# Mutating a minibinder against a DUF892 family protein

The target is a DUF892 family protein from the Terrabacteria group.

Target sequence: MLESYRDLIDGLLATPSALRSLLGEPVPGDVPPAVLEILREIEARERATLRRARSVMRKDSMSLRAIEDEPELEALEGASGGIPEPAPDAAEALLTSFNDNRTELISLLVNLTLRDWERPVNHEILGETVLSEEIEDHLTWDEAIVDRLNAAVA

Starting minibinder: RRFRREERRRRREELEEEDGLSDDELEIKEYKDIIEFISSYIPKLEPEIIESGGSEKNKFKINLLKVLIKDLPNAIQEFAEFLRRIRRRRR

Modelled complex:
């Protein structure tokens, strides 16, 4: 039964509310730089994970690099030291983009069979793994970044 | 690690149960499982939106609910089309 994956879906569903609860509505335009960096990270990682999940669904035994090496995340490294003054709504825009991509990810995942969740992946770092472990790692990272955000807003 | 190993064991047991099914029986089960799974989330999201008064702070859940309300009839339609294909092969 797909009940084995309900905890993953429920966890992914909870993250948008957790972020909004810490940041307010709308997100203030003058958030600390550390908050903006965290939002850039979660937004970029969501885009990368969504693309990776879609790729695994298209190909048998898909090979995945370390997510840190994906274009979405490499773009963050190149930009972090040279970003001009951010726009007043940059934090809110990042949260909106993250929420939109999270909706697409959840829609993809609730349409998976048991076999789809266990589709094999050749992961550069982890070796032979499956799609469900990619999603579980993503959720673990969600929880860590919520903790980082909580510390940054305090 | 221990959590992941227990989860993988449970998932393997579910897959072993499915190995006893014909290809058509497996696809029927898969369609039904997806339909039930999606259907279970609609009533879970609806009360949270009502309690918040439908404010912008619940925009994520409102948008997700709109997507799931579309996903469910799409899954049902795909199941119906699969059943029609099975009937044609058996005739």
């Amino acid at each position: 039964m797909l009940e084995s994956y309900r905890d993953l879906i429920d966890g992914l569903l909870a993250t948008p509310s957790a972020l909004r609860s810490l940041l307010g509505e709308p997100v203030p335009g003058d958030v600390p730089p550390a908050v903006l960096e965290i939002l850039r990270e979660i937004e970029a990682r969501e885009r990368a994970t969504l693309r990776r999940a879609r790729s695994v669904m298209r190909k048998d035994s898909m090979s995945l690099r370390a997510i840190e090496d994906e274009p979405e995340l490499e773009a963050l490294e190149g930009a972090s030291g040279g970003i001009p003054e951010p726009a007043p709504d940059a934090a809110e825009a990042l949260l909106t983009s993250f929420n939109d991509n999270r909706t697409e990810l959840i829609s993809l995942l609730v349409n998976l069979t048991l076999r789809d969740w266990e589709r094999p992946v050749n992961h550069e770092i982890l070796g032979e793994t499956v799609l469900s472990e990619e999603i579980e790692d993503h959720l673990t990272w969600d929880e860590a970044i919520v903790d980082r955000l909580n510390a940054a807003v305090a | 690690r221990r959590f992941r190993r227990e989860e993988r064991r449970r998932r393997r047991e579910e897959l072993e149960e499915e190995d006893g099914l014909s290809d058509d029986e497996l696809e029927i089960k898969e369609y039904k499982d997806i339909i039930e799974f999606i259907s279970s989330y609609i009533p879970k999201l609806e009360p949270e939106i009502i309690e918040s008064g439908g404010s912008e702070k619940n925009k994520f859940k409102i948008n997700l609910l709109k997507v799931l309300i579309k996903d469910l009839p799409n899954a049902i339609q795909e199941f119906a089309e699969f059943l029609r294909r099975i009937r044609r092969r058996r005739r």

The structures and binding effects described here may be plausible, but all were computed rather than measured.

## Helix 1 and its neighbors

Step 1 introduced R8N, E18F and L68W into the starting binder, the first parent (the best design so far). R8 had formed a salt bridge with target E133, while E18 grazed target L114 and R115, and L68 grazed target V110. Predicted affinity was lower. F18 settled against target L114 and W68 against target I106 and V110, but N8 hardly reached E133. The added nonpolar contact may not have repaid the lost charge pair.

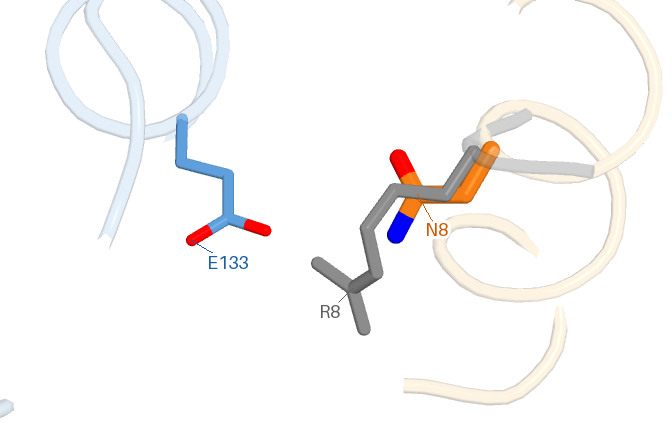
R8N near target E133, with the old side chain in gray, the new one in orange and target residues in blue. Dashes in these pictures mark polar contacts in a single prediction; the description keeps to bonds found in a majority of the models.

Step 2 combined R4M, R11M and S40V. R4 had rested on target E136 and R11 on target Y5, while S40 hydrogen-bonded to target R6. The combination was computed to be strongly unfavorable. M11 moved to target M1, and M4 and V40 only skimmed the surface. Three nonpolar replacements probably suited these polar surroundings poorly.

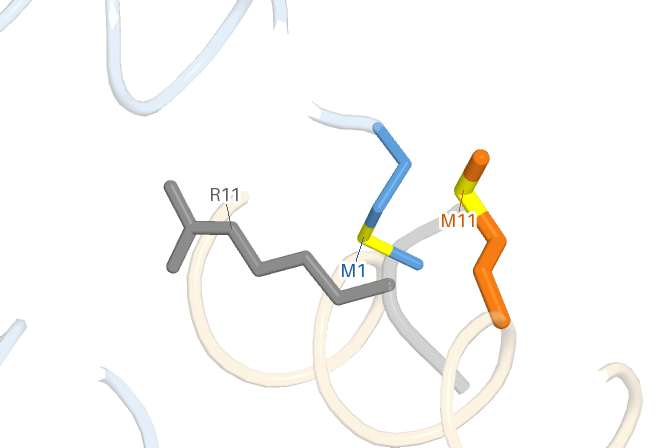
R11M and target M1, with the old binder overlaid on the new pose.

Step 3 paired R4S, at the contact with target E136, with I38Q, where isoleucine had leaned on target V110. Predicted affinity barely moved, so the parent stayed. S4 of the binder had no lasting contact. Q38 still lay against target V110 and hydrogen-bonded to its backbone and to target N111, perhaps offsetting the cost of putting an amide there.

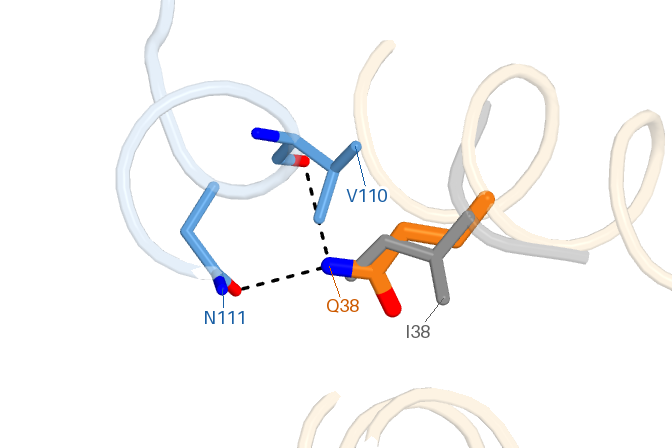
I38Q with target V110 and N111.

Step 4 brought F3W, E7D and E14W. F3 had no regular partner, E7 sat near the like-charged target D7, and E14 brushed target M1, S4 and L114. Binding was predicted to be about the same, and none was kept. W14 reached target M1 and W3 found nothing. The binder's new aspartate lay near target E136, apparently exchanging one repulsion for another.

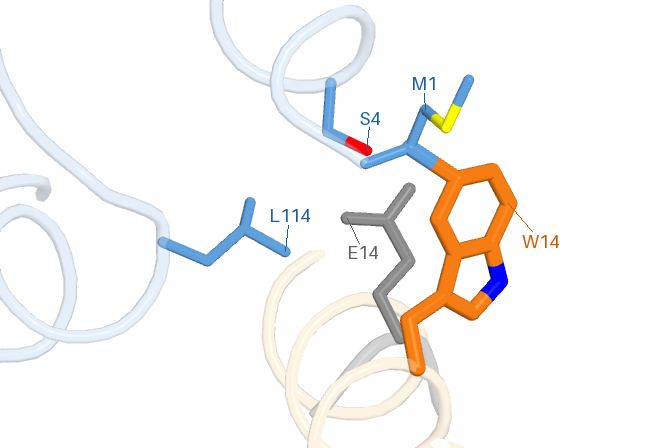
E14W with target M1, S4 and L114.

## Across the three helices

Step 5 made E14I, Y41Q and F60S. Unlike the peripheral E14, Y41 had covered target R6, I9 and L13 and hydrogen-bonded to target D10, while F60 lay across target P16, N99, R102 and T103. Predicted affinity decreased sharply, and no reliable bound arrangement emerged. Losing two broad aromatic surfaces is the likely cause, though their separate contributions are unknown.

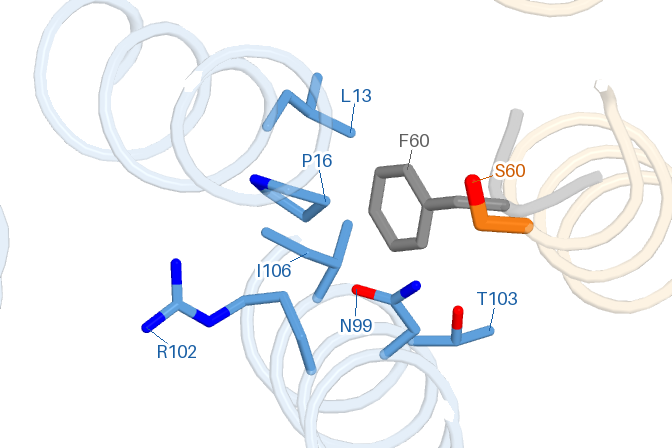
F60S with target L13, P16, N99, R102, T103 and I106.

Step 6 tried F3L and P47R, at two positions without consistent target contact. The pair was predicted to strengthen binding and entered the parent. Neither new residue engaged the target. Binder Y41 gained a hydrogen bond to the backbone of target R6, while binder K44 lost its salt bridge to target D10. These contacts do not explain the gain, although replacing a proline might have steadied helix 2.

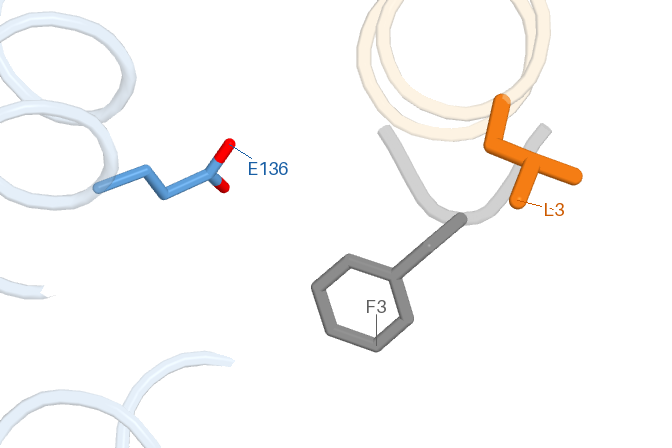
F3L with target E136.

Step 7 revisited I38Q, next to target V110, together with K59H, whose lysine had no stable partner. Predicted affinity was essentially unchanged, and both were left behind. Q38 again hydrogen-bonded to the target's V110 backbone and N111, while H59 stayed unengaged. Glutamine seems tolerated here, without an evident advantage.

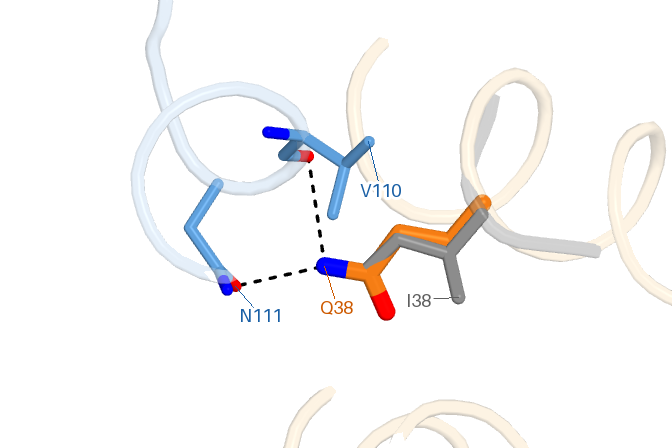
I38Q beside target V110 and N111.

## Around target Y5 and R115

Step 8 combined R11K and L26N. In this parent, R11 lay on target Y5, hydrogen-bonded to the backbone of target S4 and formed a salt bridge with target E136. L26 rested on target R115. The result was computed to be neutral, and the parent stood. K11 only grazed target S4 and N26 lost contact, suggesting that these interactions were dispensable.

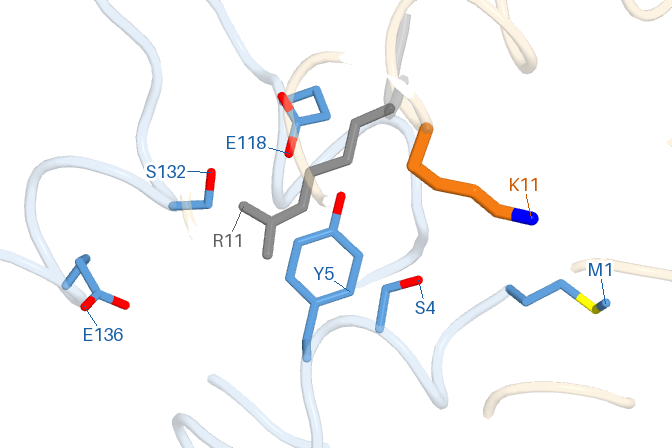
R11K with target M1, S4, Y5, E118, S132 and E136.

Step 9 made E18L and L26A, whose original side chains lay on target L114 and R115, respectively. The design was predicted to bind about as well and was not adopted. A26 scarcely reached target R115, but L18 now leaned on it, possibly replacing some of the lost contact.

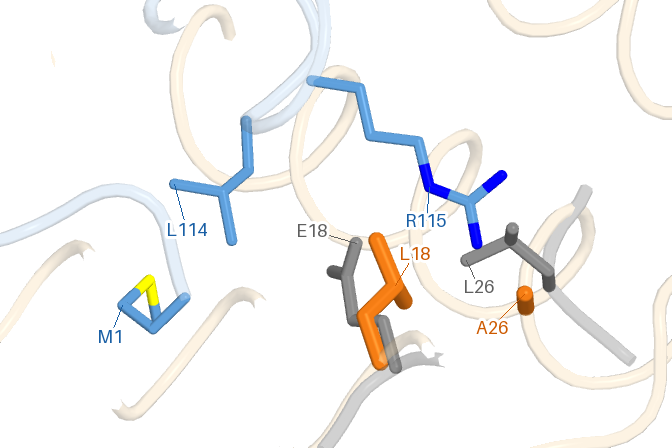
E18L and L26A with target M1, L114 and R115.

## Helix 2 and the surrounding contacts

Step 10 introduced E30M, I34D and F37K. E30 had touched target T113 and paired with target R115. I34 had sat against target N111, L112 and T113, and F37 against target L2, R6, I9 and V110. The trio was predicted to weaken binding greatly, leaving no trustworthy docked structure. Burying charges is costly, so placing two at hydrophobic contact positions was probably disruptive, and E30's salt bridge was removed too.

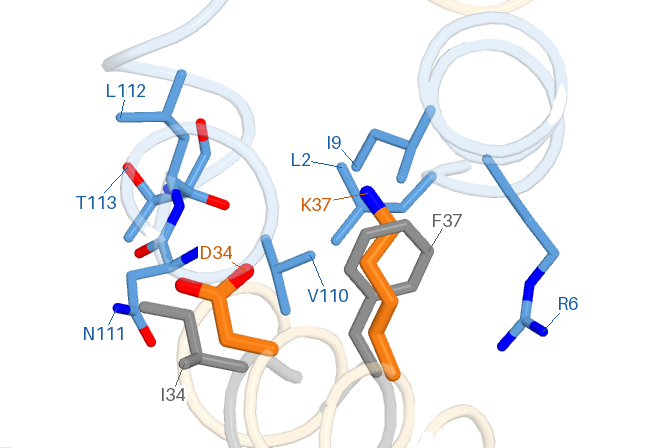
F37K and I34D with target L2, R6, I9, V110, N111, L112 and T113.

Step 11 joined R11K with L26F and S40T. R11 had contacted target S4, Y5 and E136, L26 had touched target R115, and S40 had hydrogen-bonded to target R6. This design was predicted to bind worse. T40 preserved the hydrogen bond, but K11 and F26 made only glancing contact, and binder L15 and E18 came away from target L114. Since R11K was tolerated in step 8, the other mutations or the combination may have displaced helix 1.

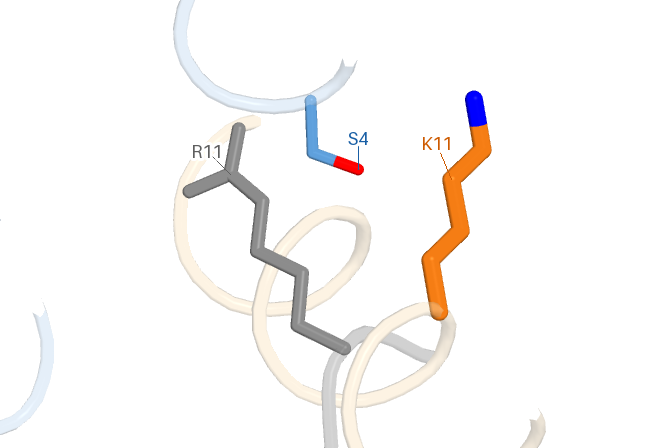
R11K and target S4, with the old binder superimposed on the new pose.

Step 12 made I34H, Y41H and K59Y. I34 had contacted target N111 through T113, Y41 had spanned target R6, I9, D10 and L13, and K59 lacked a regular partner. Predicted affinity was far lower, and the binder could not be placed with confidence. Histidine is more polar than isoleucine and shorter than tyrosine, so it may have fitted both sites poorly.

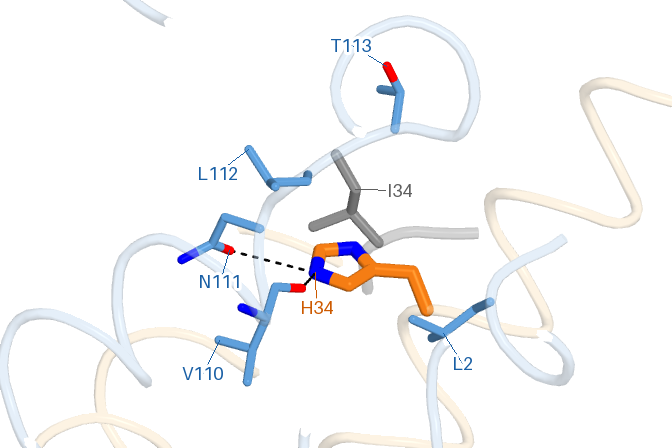
I34H with target L2, V110, N111, L112 and T113.

## The edges of the interface

Step 13 combined R10K, S55P and A75L, none at a position with persistent target contact. Predicted affinity increased, and all three joined the parent. Only L75 approached the target, brushing N111. Target R115 exchanged its salt bridge with binder E30 for bridges with binder E18 and D19, but the same exchange had brought no predicted gain in step 7. An indirect effect, such as proline stiffening the loop, is possible but unproven.

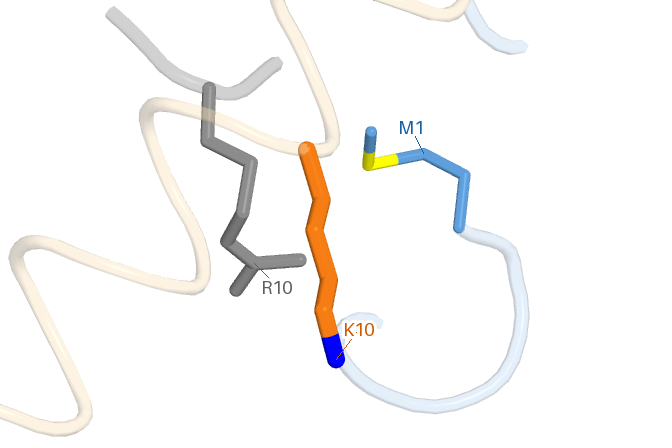
R10K with target M1.

Step 14 tried D19E, I50V and K70N. Only D19 had a steady partner, through its salt bridge to target R115. No appreciable change in affinity was predicted, so the parent remained. None of the new residues held a contact. Target R115 returned to binder E30, suggesting that its acidic partners are interchangeable.

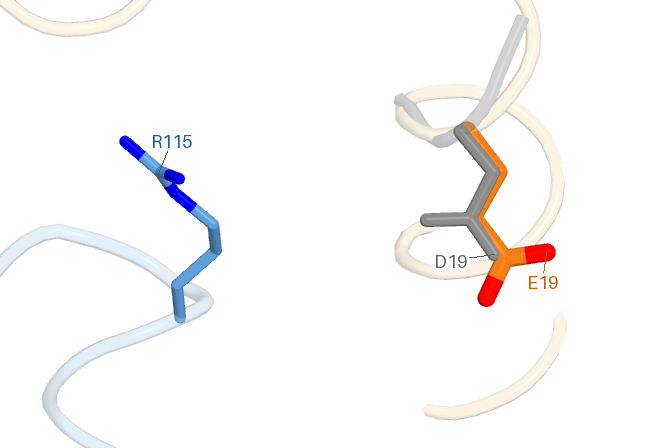
D19E with target R115.

## Near the target's N-terminus

Step 15 paired R11N with I34V. R11 now hydrogen-bonded to target S4, lay on target Y5 and formed salt bridges with target E118 and E136, while I34 touched target N111. Predicted affinity held level, and the pair was not retained. N11 hydrogen-bonded to the target's M1 backbone, S4 and Y5 and touched its L114, plausibly compensating for the salt bridges. V34 kept a branched nonpolar side chain against target N111 and T113.

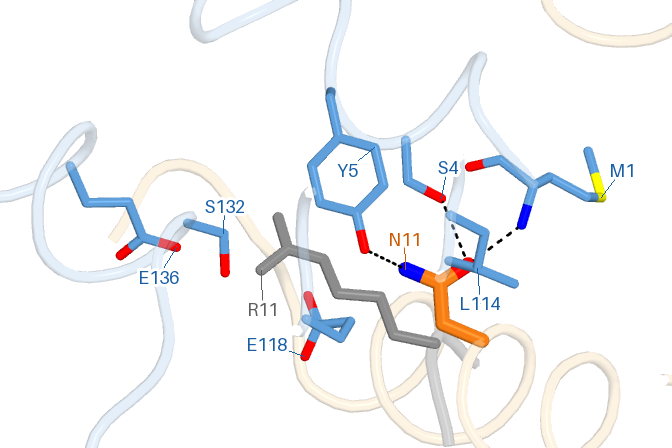
R11N with target M1, S4, Y5, L114, E118, S132 and E136.

Step 16 combined R11N with E7D. R11 had the same contacts with target S4, Y5, E118 and E136, and E7 lay on target S4, close to target D7. This too was computed to be neutral and was not kept. N11 repeated its hydrogen bonds. The shorter aspartate still touched target S4 and avoided the neighboring negative charge, so that repulsion may have been minor.

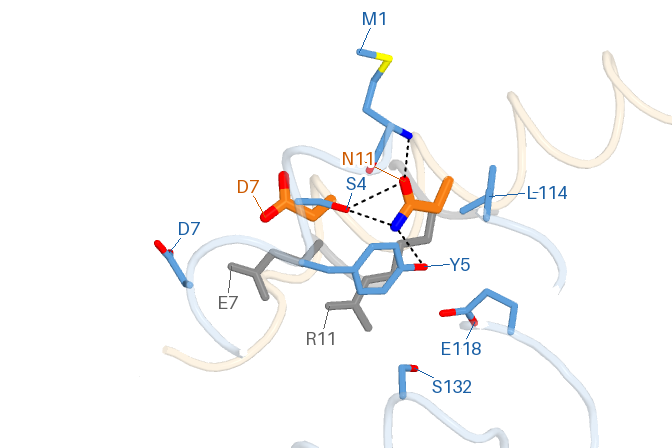
R11N and E7D with target M1, S4, Y5, D7, L114, E118 and S132.

## What this target wants

The best design came from step 13 and carried F3L, R10K, P47R, S55P and A75L. It had a confidently modelled interface and much higher predicted affinity than the start.

Final minibinder: RRLRREERRKRREELEEEDGLSDDELEIKEYKDIIEFISSYIPKLEREIIESGGPEKNKFKINLLKVLIKDLPNLIQEFAEFLRRIRRRRR

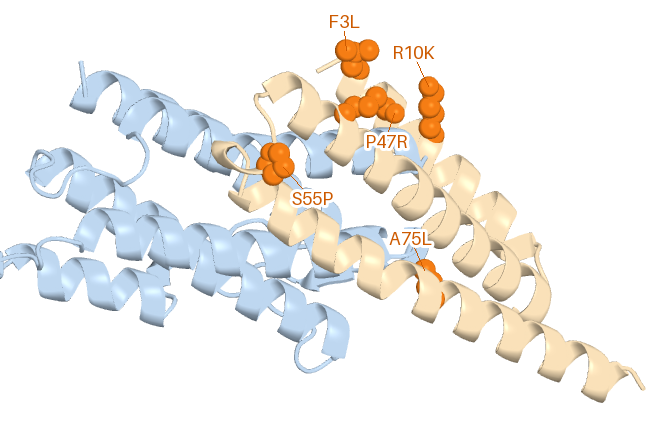
The final complex, with the target in pale blue, the binder in pale orange and side chains that differ from the start as orange spheres.

The predictions favor keeping aromatic side chains at binder positions 37, 41 and 60. F37 covers target R6, I9 and V110, Y41 covers target R6, I9 and L13 while hydrogen-bonding to D10, and F60 spans target L13, P16, N99, R102 and T103. Position 34 suits isoleucine or valine beside target N111. Charged or more polar replacements at these four positions are best avoided, although they were only tested in groups.

Around this core, the predictions support retaining binder R8 opposite target E133, S40 beside target R6, a polar residue at position 11 and an acidic partner for target R115. Positions 26 and 38 allowed some variety, while making positions 4, 11 and 40 nonpolar together was strongly disfavored. Both predicted gains came from positions with little or no target contact, so the computations favor preserving the core and varying the scaffold around it.